The target is a predicted Fe-Mo cluster-binding protein of the NifX family, from Neptunomonas.

Target sequence: MKIAVTSQNRKTVTEHAGACRKFWIFTVKDNQILTTQLLELPKEQSFRESDPHAEHPLDDIDVLITAGMGRGLPQRLKKKGIQALLTDISDPVEAVNQMLQVS

Starting nanobody, numbered sequentially: EVQLVESGGGLVQAGDSLRLSCTASGRIISTFAMAWFRQAPGKEREFVSVIRWVRGKTDYADSVRGRFSISADSAKNTVYLQMNSLKPEDTAVYYCAVIDSLRRSRFSDENEYDHWGQGTQVTVSS

Structure prediction before any mutation:
């Protein structure tokens, strides 16, 4: 399972998912984070600037977590089998752990 | 605005089964969890079951564990409650509820839920 978190400042979960170019990518197995890496998109590959019908560097993620997004992005991602979640949790690792630990 | 519409309630006999549906509509941006609560006459509303939207992980109140099953169809924004081996004690109005963002949540606490349906009546006769 791969989880992307919008983090334009590389420190917190950030808003404006469509314009965001920096994402923390978490690989998860057995409810545990195995790896964490920063992915930086070229400007033309942000969700806002990229063709929704073309291949995208984030096509292999299962979940996008962000502090804010426009309504069109969840629908675009759903067509690719990707679920978008809003959060007010500021720390990217805490947000991922909270998603994994509930129940 | 998110709107939740329950359906599938009715009058059945003890031992029967019923399947409730709840469809979320409107301008849905994010769903973290969907749950069922119920309120019997003269009692407080109580937790029945929850499903996490992303991983499909489920939990149940002890009084229904093993008899009720919650499931989801994310393509249709719909959650289901399959209720088997119904008892007169299951008679209640059943409510669907949603937590719409990722946060620390006690799923059995009704105050955690952002949106509620109008409810559907389930009546189990002996």
């Amino acid at each position: 399972m791969k989880i992307a978190v919008t983090s334009q400042n590389r420190k917190t979960v950030t808003e404006h998912a469509g314009a965001c170019r920096k994402f923390w990518i978490f690989t998860v197995k057995d409810n545990q984070i195995l790896t964490t890496q920063l992915l930086e998109l070229p400007k033309e590959q942000s969700f806002r600037e990229s063709d929704p019908h073309a291949e995208h560097p984030l096509d292999d993620i299962d979940v996008l977590i962000t502090a804010g997004m426009g309504r069109g992005l969840p629908q675009r991602l759903k067509k690719k089998g990707i679920q978008a979640l809003l959060t007010d949790i500021s720390d990217p690792v805490e947000a991922v752990n909270q998603m994994l630990q509930v129940s | 605005e998110v709107q939740l519409v329950e359906s599938g309630g009715g009058l059945v006999q003890a031992g029967d089964s019923l399947r409730l549906s709840c469809t979320a509509s409107g301008r849905i941006i994010s769903t973290f969890a969907m749950a069922w609560f119920r309120q019997a006459p003269g009692k407080e509303r109580e937790f029945v079951s929850v499903i996490r939207w992303v991983r499909g992980k489920t939990d149940y109140a002890d009084s229904v564990r093993g008899r009720f099953s919650i499931s989801a169809d994310s393509a249709k924004n719909t959650v289901y409650l399959q209720m088997n081996s119904l008892k007169p004690e299951d008679t209640a109005v059943y409510y669907c509820a949603v937590i719409d963002s990722l946060r620390r949540s006690r799923f059995s606490d009704e105050n955690e839920y952002d949106h509620w349906g109008q409810g559907t009546q389930v009546t189990v006769s002996s």

Every structure and binding effect described here is predicted by computation rather than measured.

## Step 1: L102H

Binder Leu102, in CDR3, nestles among target Ile65, Thr87, Ala95, Gln98 and Met99, its backbone hydrogen-bonding to Leu86 and Thr87. What does the mutation L102H do?

It is predicted to weaken binding greatly, so the starting design remains the baseline. No reliable complex emerges, probably because a polar ring suits this largely hydrophobic pocket poorly.

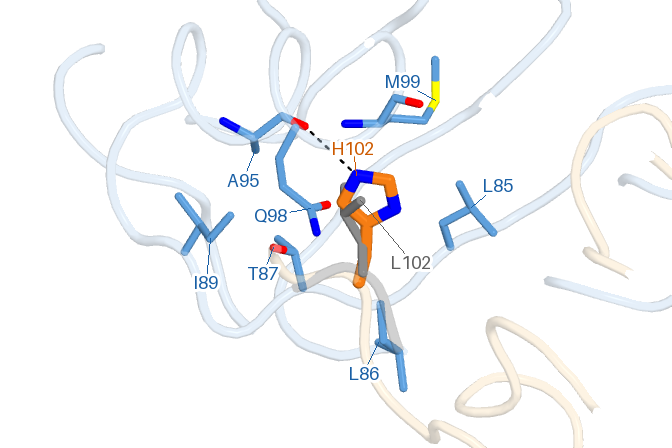
L102H near target Thr87, Ala95 and Met99, with the old side chain gray, the new one orange and target residues blue. Throughout, dashed lines are the polar contacts of just the one model drawn; only those that persist from model to model count as bonds in the text.

## Step 2: L102F

How does L102F fare, replacing the same pocket-bound leucine with a hydrophobic ring?

It ranks far worse than the baseline. The binder again cannot be placed reliably, suggesting that the pocket selects for shape as well as hydrophobicity.

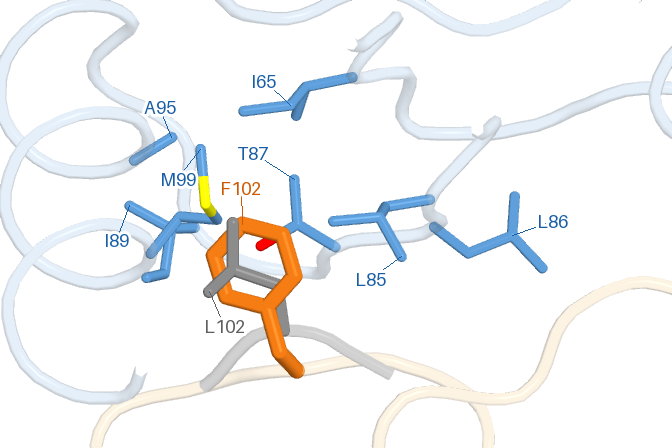
L102F among target Ile65, Leu85, Ala95 and Met99.

## Step 3: T31W

In CDR1, binder Thr31 makes a backbone hydrogen bond to target Gln83. What follows from T31W?

Predicted affinity falls, and threonine stays. Tryptophan loses that bond and only grazes target Leu85, although binder Arg55 gains contact with target Leu100. The bulky ring may shift the loop.

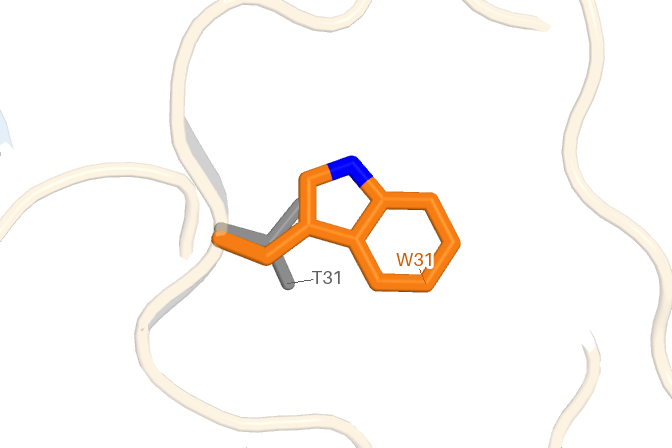
T31W, with no target residue close enough to be drawn.

## Step 4: F32Y

Binder Phe32, also in CDR1, brushes target Leu85. Does adding a hydroxyl through F32Y matter?

The mutation is expected to help and joins the baseline. Tyr32 hydrogen-bonds to target Gln98, so the hydroxyl likely gives an underused ring a polar partner.

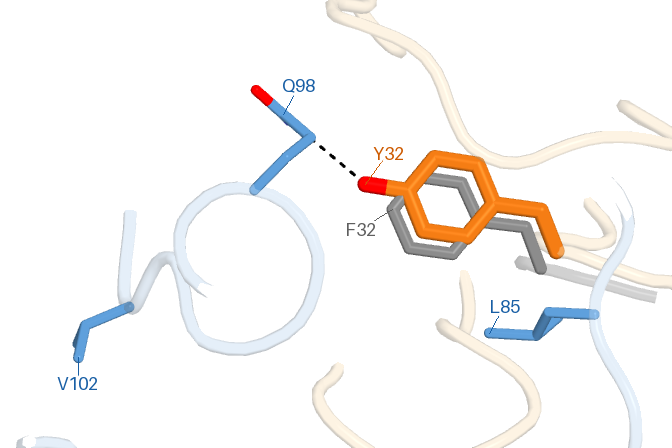
F32Y beside target Leu85, Gln98 and Val102.

## Step 5: R52L

In this baseline, binder Arg52 of CDR2 hydrogen-bonds to the backbone of target Gln101. What happens with R52L?

Predicted affinity rises, and leucine is carried forward. It rests against target Val102, while binder Arg55 reaches target Leu100 and binder Arg104 forms a salt bridge with target Glu94. A nonpolar neighbor probably suits the valine better than a charged one.

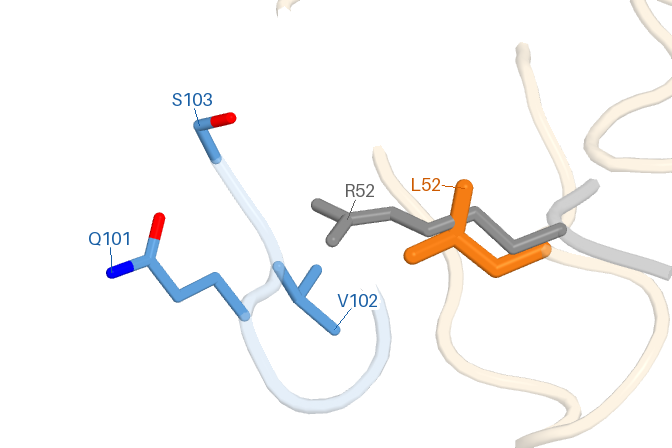
R52L near target Gln101, Val102 and Ser103.

## Step 6: R104P

Binder Arg104 in CDR3 now lies against target Glu94, pairing with its charge. What is the effect of R104P?

The ranking is about the same, so arginine stays. Proline gives up the salt bridge and contacts target Gln98, while binder Ile29 picks up target Arg71. Either the bridge contributes little or these contacts offset its loss.

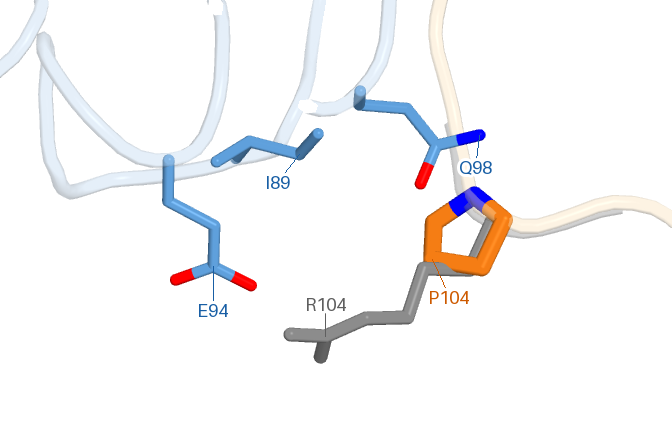
R104P with target Ile89, Glu94 and Gln98.

## Step 7: S30E

Binder Ser30 in CDR1 sits against target Leu85 and Leu86, hydrogen-bonding to the latter's backbone. How does S30E compare?

Predicted affinity decreases sharply, and serine is retained. Glutamate contacts target Met69 and Pro74 instead, and binder Ile29 loses target Met69 and Leu86. The longer, charged side chain seems unable to occupy serine's place beside the strand.

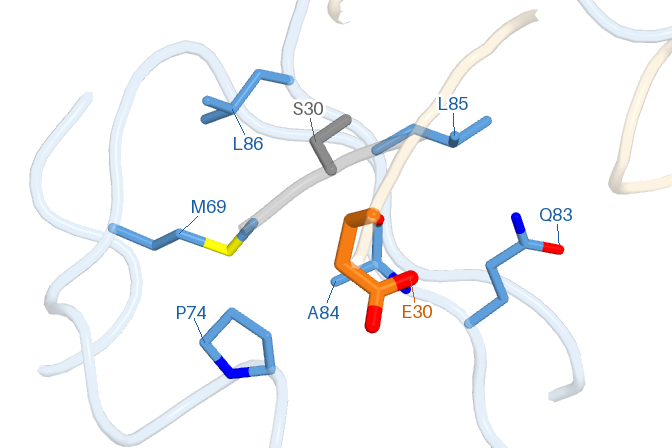
S30E near target Met69, Pro74, Leu85 and Leu86.

## Step 8: S30D/S101D

Binder Ser30 shares target Leu86 with the binder's Ser101, in CDR3. What if S30D/S101D makes both short and acidic?

The pair ranks far worse and is dropped. No dependable complex is modelled. Burying charge beside leucine may be costly, but the two mutations' effects cannot be separated.

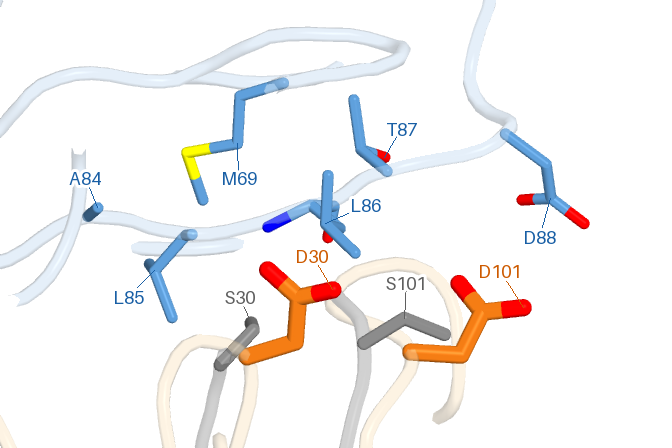
S30D/S101D laid onto the earlier design's pose, near target Leu85, Leu86 and Asp88.

## Step 9: F107W

Binder Phe107 in CDR3 makes glancing contact with target Ser103. What does the larger ring of F107W bring?

It is expected to hurt, leaving the baseline unchanged. Tryptophan finds no consistent target contact, though losing so faint an interaction hardly explains the result.

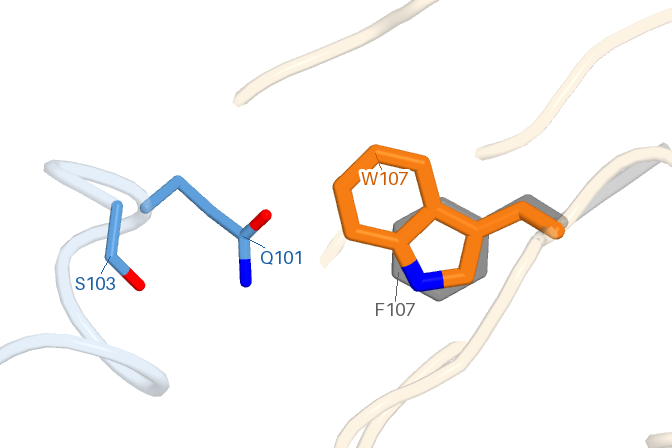
F107W with target Gln101 and Ser103.

## Step 10: I29L/T31I

In the binder's CDR1, Ile29 contacts target Met69, Pro74 and Leu86, while Thr31 now just skims Leu85. Where does I29L/T31I rank?

It ranks better and becomes the baseline. Leu29 meets target Arg71, Pro74 and Leu86, and Ile31 remains marginal. The backbone of binder Ala75 gains a hydrogen bond to target Lys78, while binder Arg104 loses its salt bridge. The loop may sit more comfortably, but neither mutation can take the credit alone.

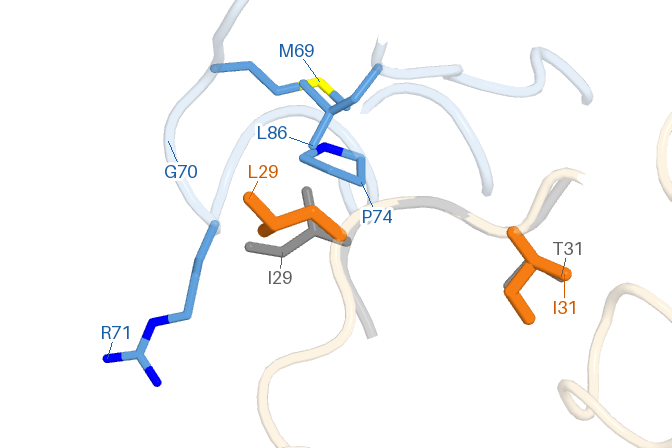
I29L/T31I near target Met69, Arg71, Pro74 and Leu86.

## Step 11: R104K

Binder Arg104 now only brushes target Gln98. Does R104K, which keeps the charge, make a difference?

Predicted affinity holds about level, and the baseline stands. Lysine makes the same faint contact, consistent with a tolerant position at the rim.

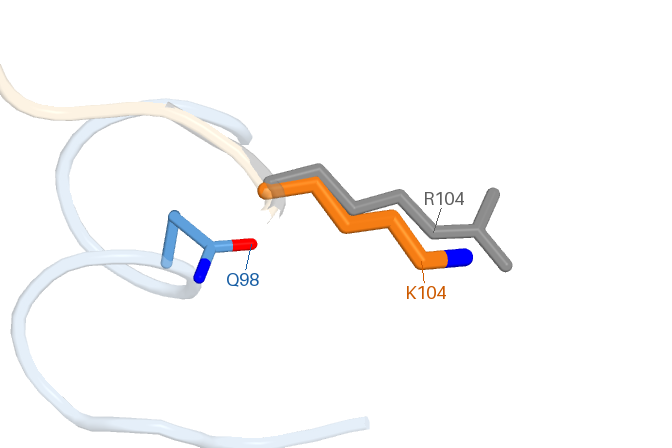
R104K beside target Gln98.

## Step 12: K57Q

Binder Lys57 in CDR2 leans on target Val102. What comes of removing its charge with K57Q?

Predicted binding is essentially unchanged, so lysine remains. Glutamine grazes target Leu100 and Gln101. Binder Leu52 shifts from target Val102 to Gln101, which also hydrogen-bonds to binder Tyr32. These arrangements may be roughly equivalent.

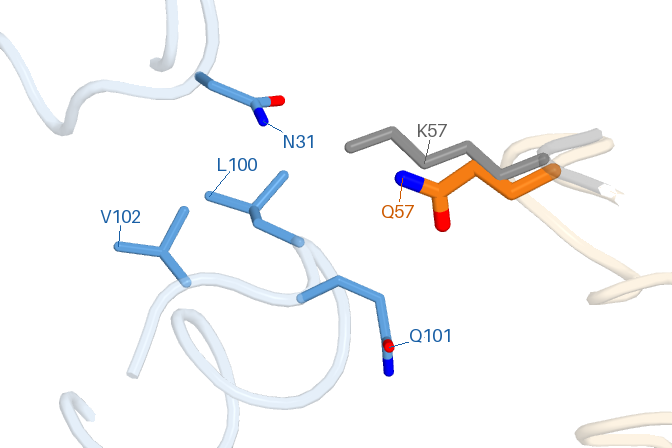
K57Q near target Leu100, Gln101 and Val102.

## Step 13: S30N

Binder Ser30 still holds target Leu85 and Leu86. How does the uncharged S30N do?

It is predicted to weaken binding severely and is discarded. Yet asparagine keeps both contacts and the hydrogen bond, and binder Tyr32 and Leu52 merely rearrange as in step 12. The contacts do not explain the drop, though every replacement tried here is larger than serine, suggesting limited room.

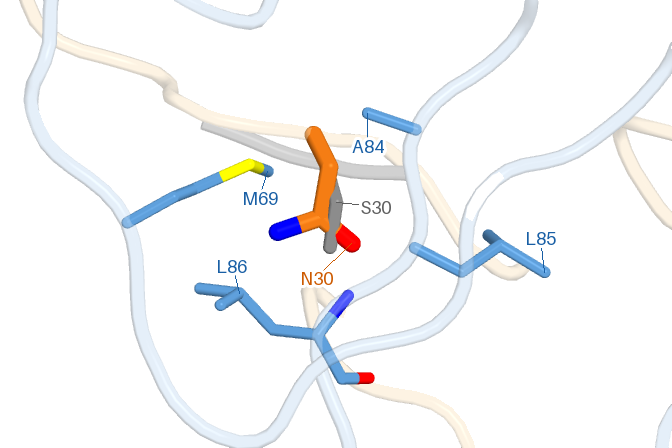
S30N beside target Ala84, Leu85 and Leu86.

## Step 14: L29V/Y32D

Binder Leu29 touches target Arg71, Pro74 and Leu86, and binder Tyr32 hydrogen-bonds to target Gln98. What does shortening both through L29V/Y32D do?

Predicted affinity falls steeply, and neither mutation is kept. The binder's placement becomes uncertain. Both side chains may fall short of their partners, though their separate costs are unknown.

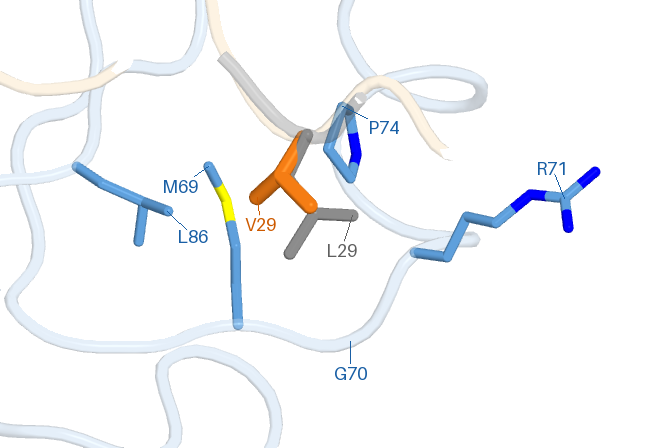
L29V with target Arg71, Pro74 and Leu86.

## Step 15: L29S

What if binder Leu29 alone changes, with L29S presenting a small polar group to target Arg71, Pro74 and Leu86?

The design ranks worse, so leucine stays. Of those partners, serine retains only Pro74, and binder Tyr32 and Leu52 rearrange as in step 12. Lost hydrophobic contact is the likely cost.

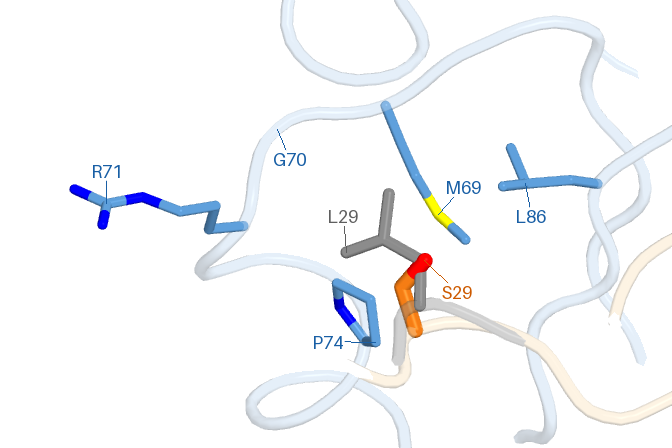
L29S near target Arg71, Pro74 and Leu86.

## Step 16: I31L/L102T

Binder Ile31 lightly touches target Leu85, while binder Leu102 fills the pocket around target Ile65 and Ala95. What results from I31L/L102T?

The pair is expected to hurt badly and is set aside. Leu31 stays marginal, and binder Arg55 gains target Met99. Thr102 keeps its backbone hydrogen bonds but no longer reaches target Ile65 or Ala95. An underfilled pocket is a plausible cause, though L102T is not tested alone.

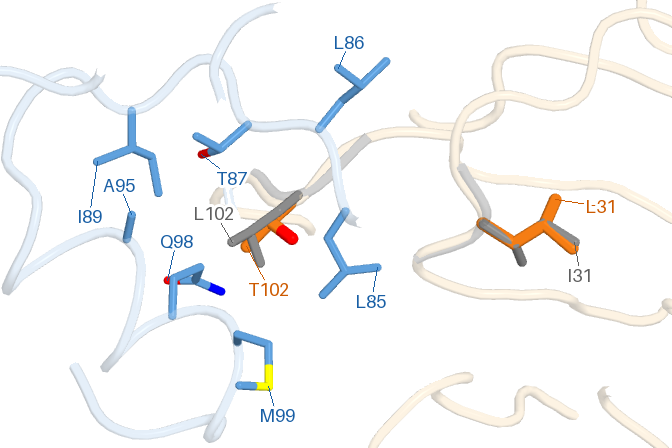
I31L/L102T with target Leu85, Thr87, Ala95 and Met99.

## Step 17: D59F

Binder Asp59 in CDR2 has no lasting contact with the target. Does D59F change anything?

It ranks about even and is not adopted. Phenylalanine also finds no steady partner, probably lying outside the interface, while binder Tyr32 and Leu52 repeat the shift of step 12.

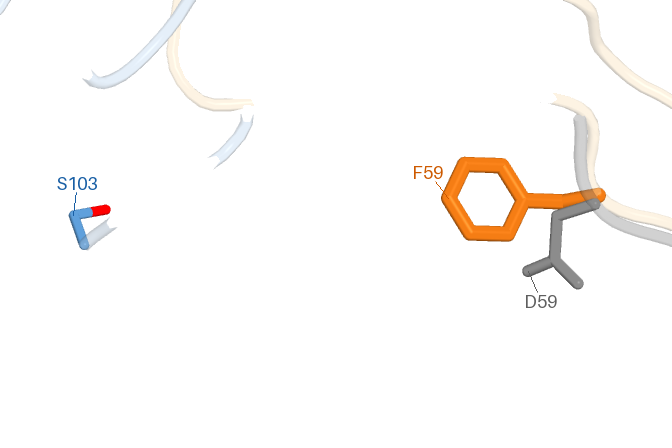
D59F near target Ser103.

## What the target wants

The best design carries I29L/T31I/F32Y/R52L. It ranks far better than the start, with a confidently predicted interface.

Final sequence: EVQLVESGGGLVQAGDSLRLSCTASGRILSIYAMAWFRQAPGKEREFVSVILWVRGKTDYADSVRGRFSISADSAKNTVYLQMNSLKPEDTAVYYCAVIDSLRRSRFSDENEYDHWGQGTQVTVSS

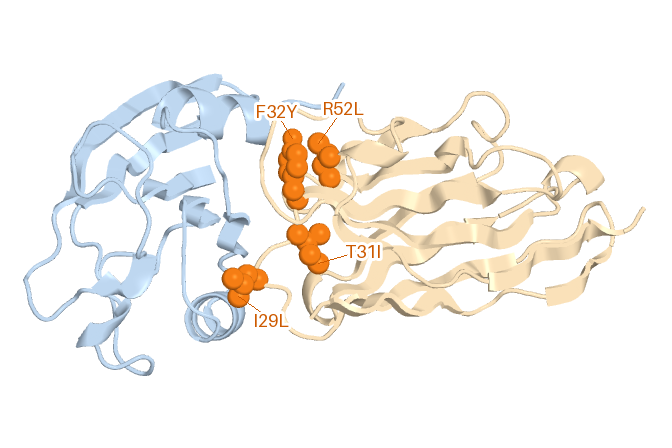
The final complex, with the target pale blue, the binder pale orange and the mutated side chains as orange spheres.

The predictions favor a binder anchored around the target's Leu85–Leu86 strand. Binder position 102 wants leucine to fill the adjacent pocket, and position 30 wants a small serine bonded to the strand's backbone. Around them, the favored choices are a hydrophobic side chain such as leucine at 29, tyrosine at 32 to reach target Gln98, and leucine at 52 beside target Val102. Isoleucine at 31 is supported only together with Leu29.

The same predictions argue against rings or a short polar residue at binder position 102, larger or acidic residues at 30, serine at 29, and tryptophan at 31 or 107. Positions 57, 59 and 104 tolerate the mutations tried, with no expected gain.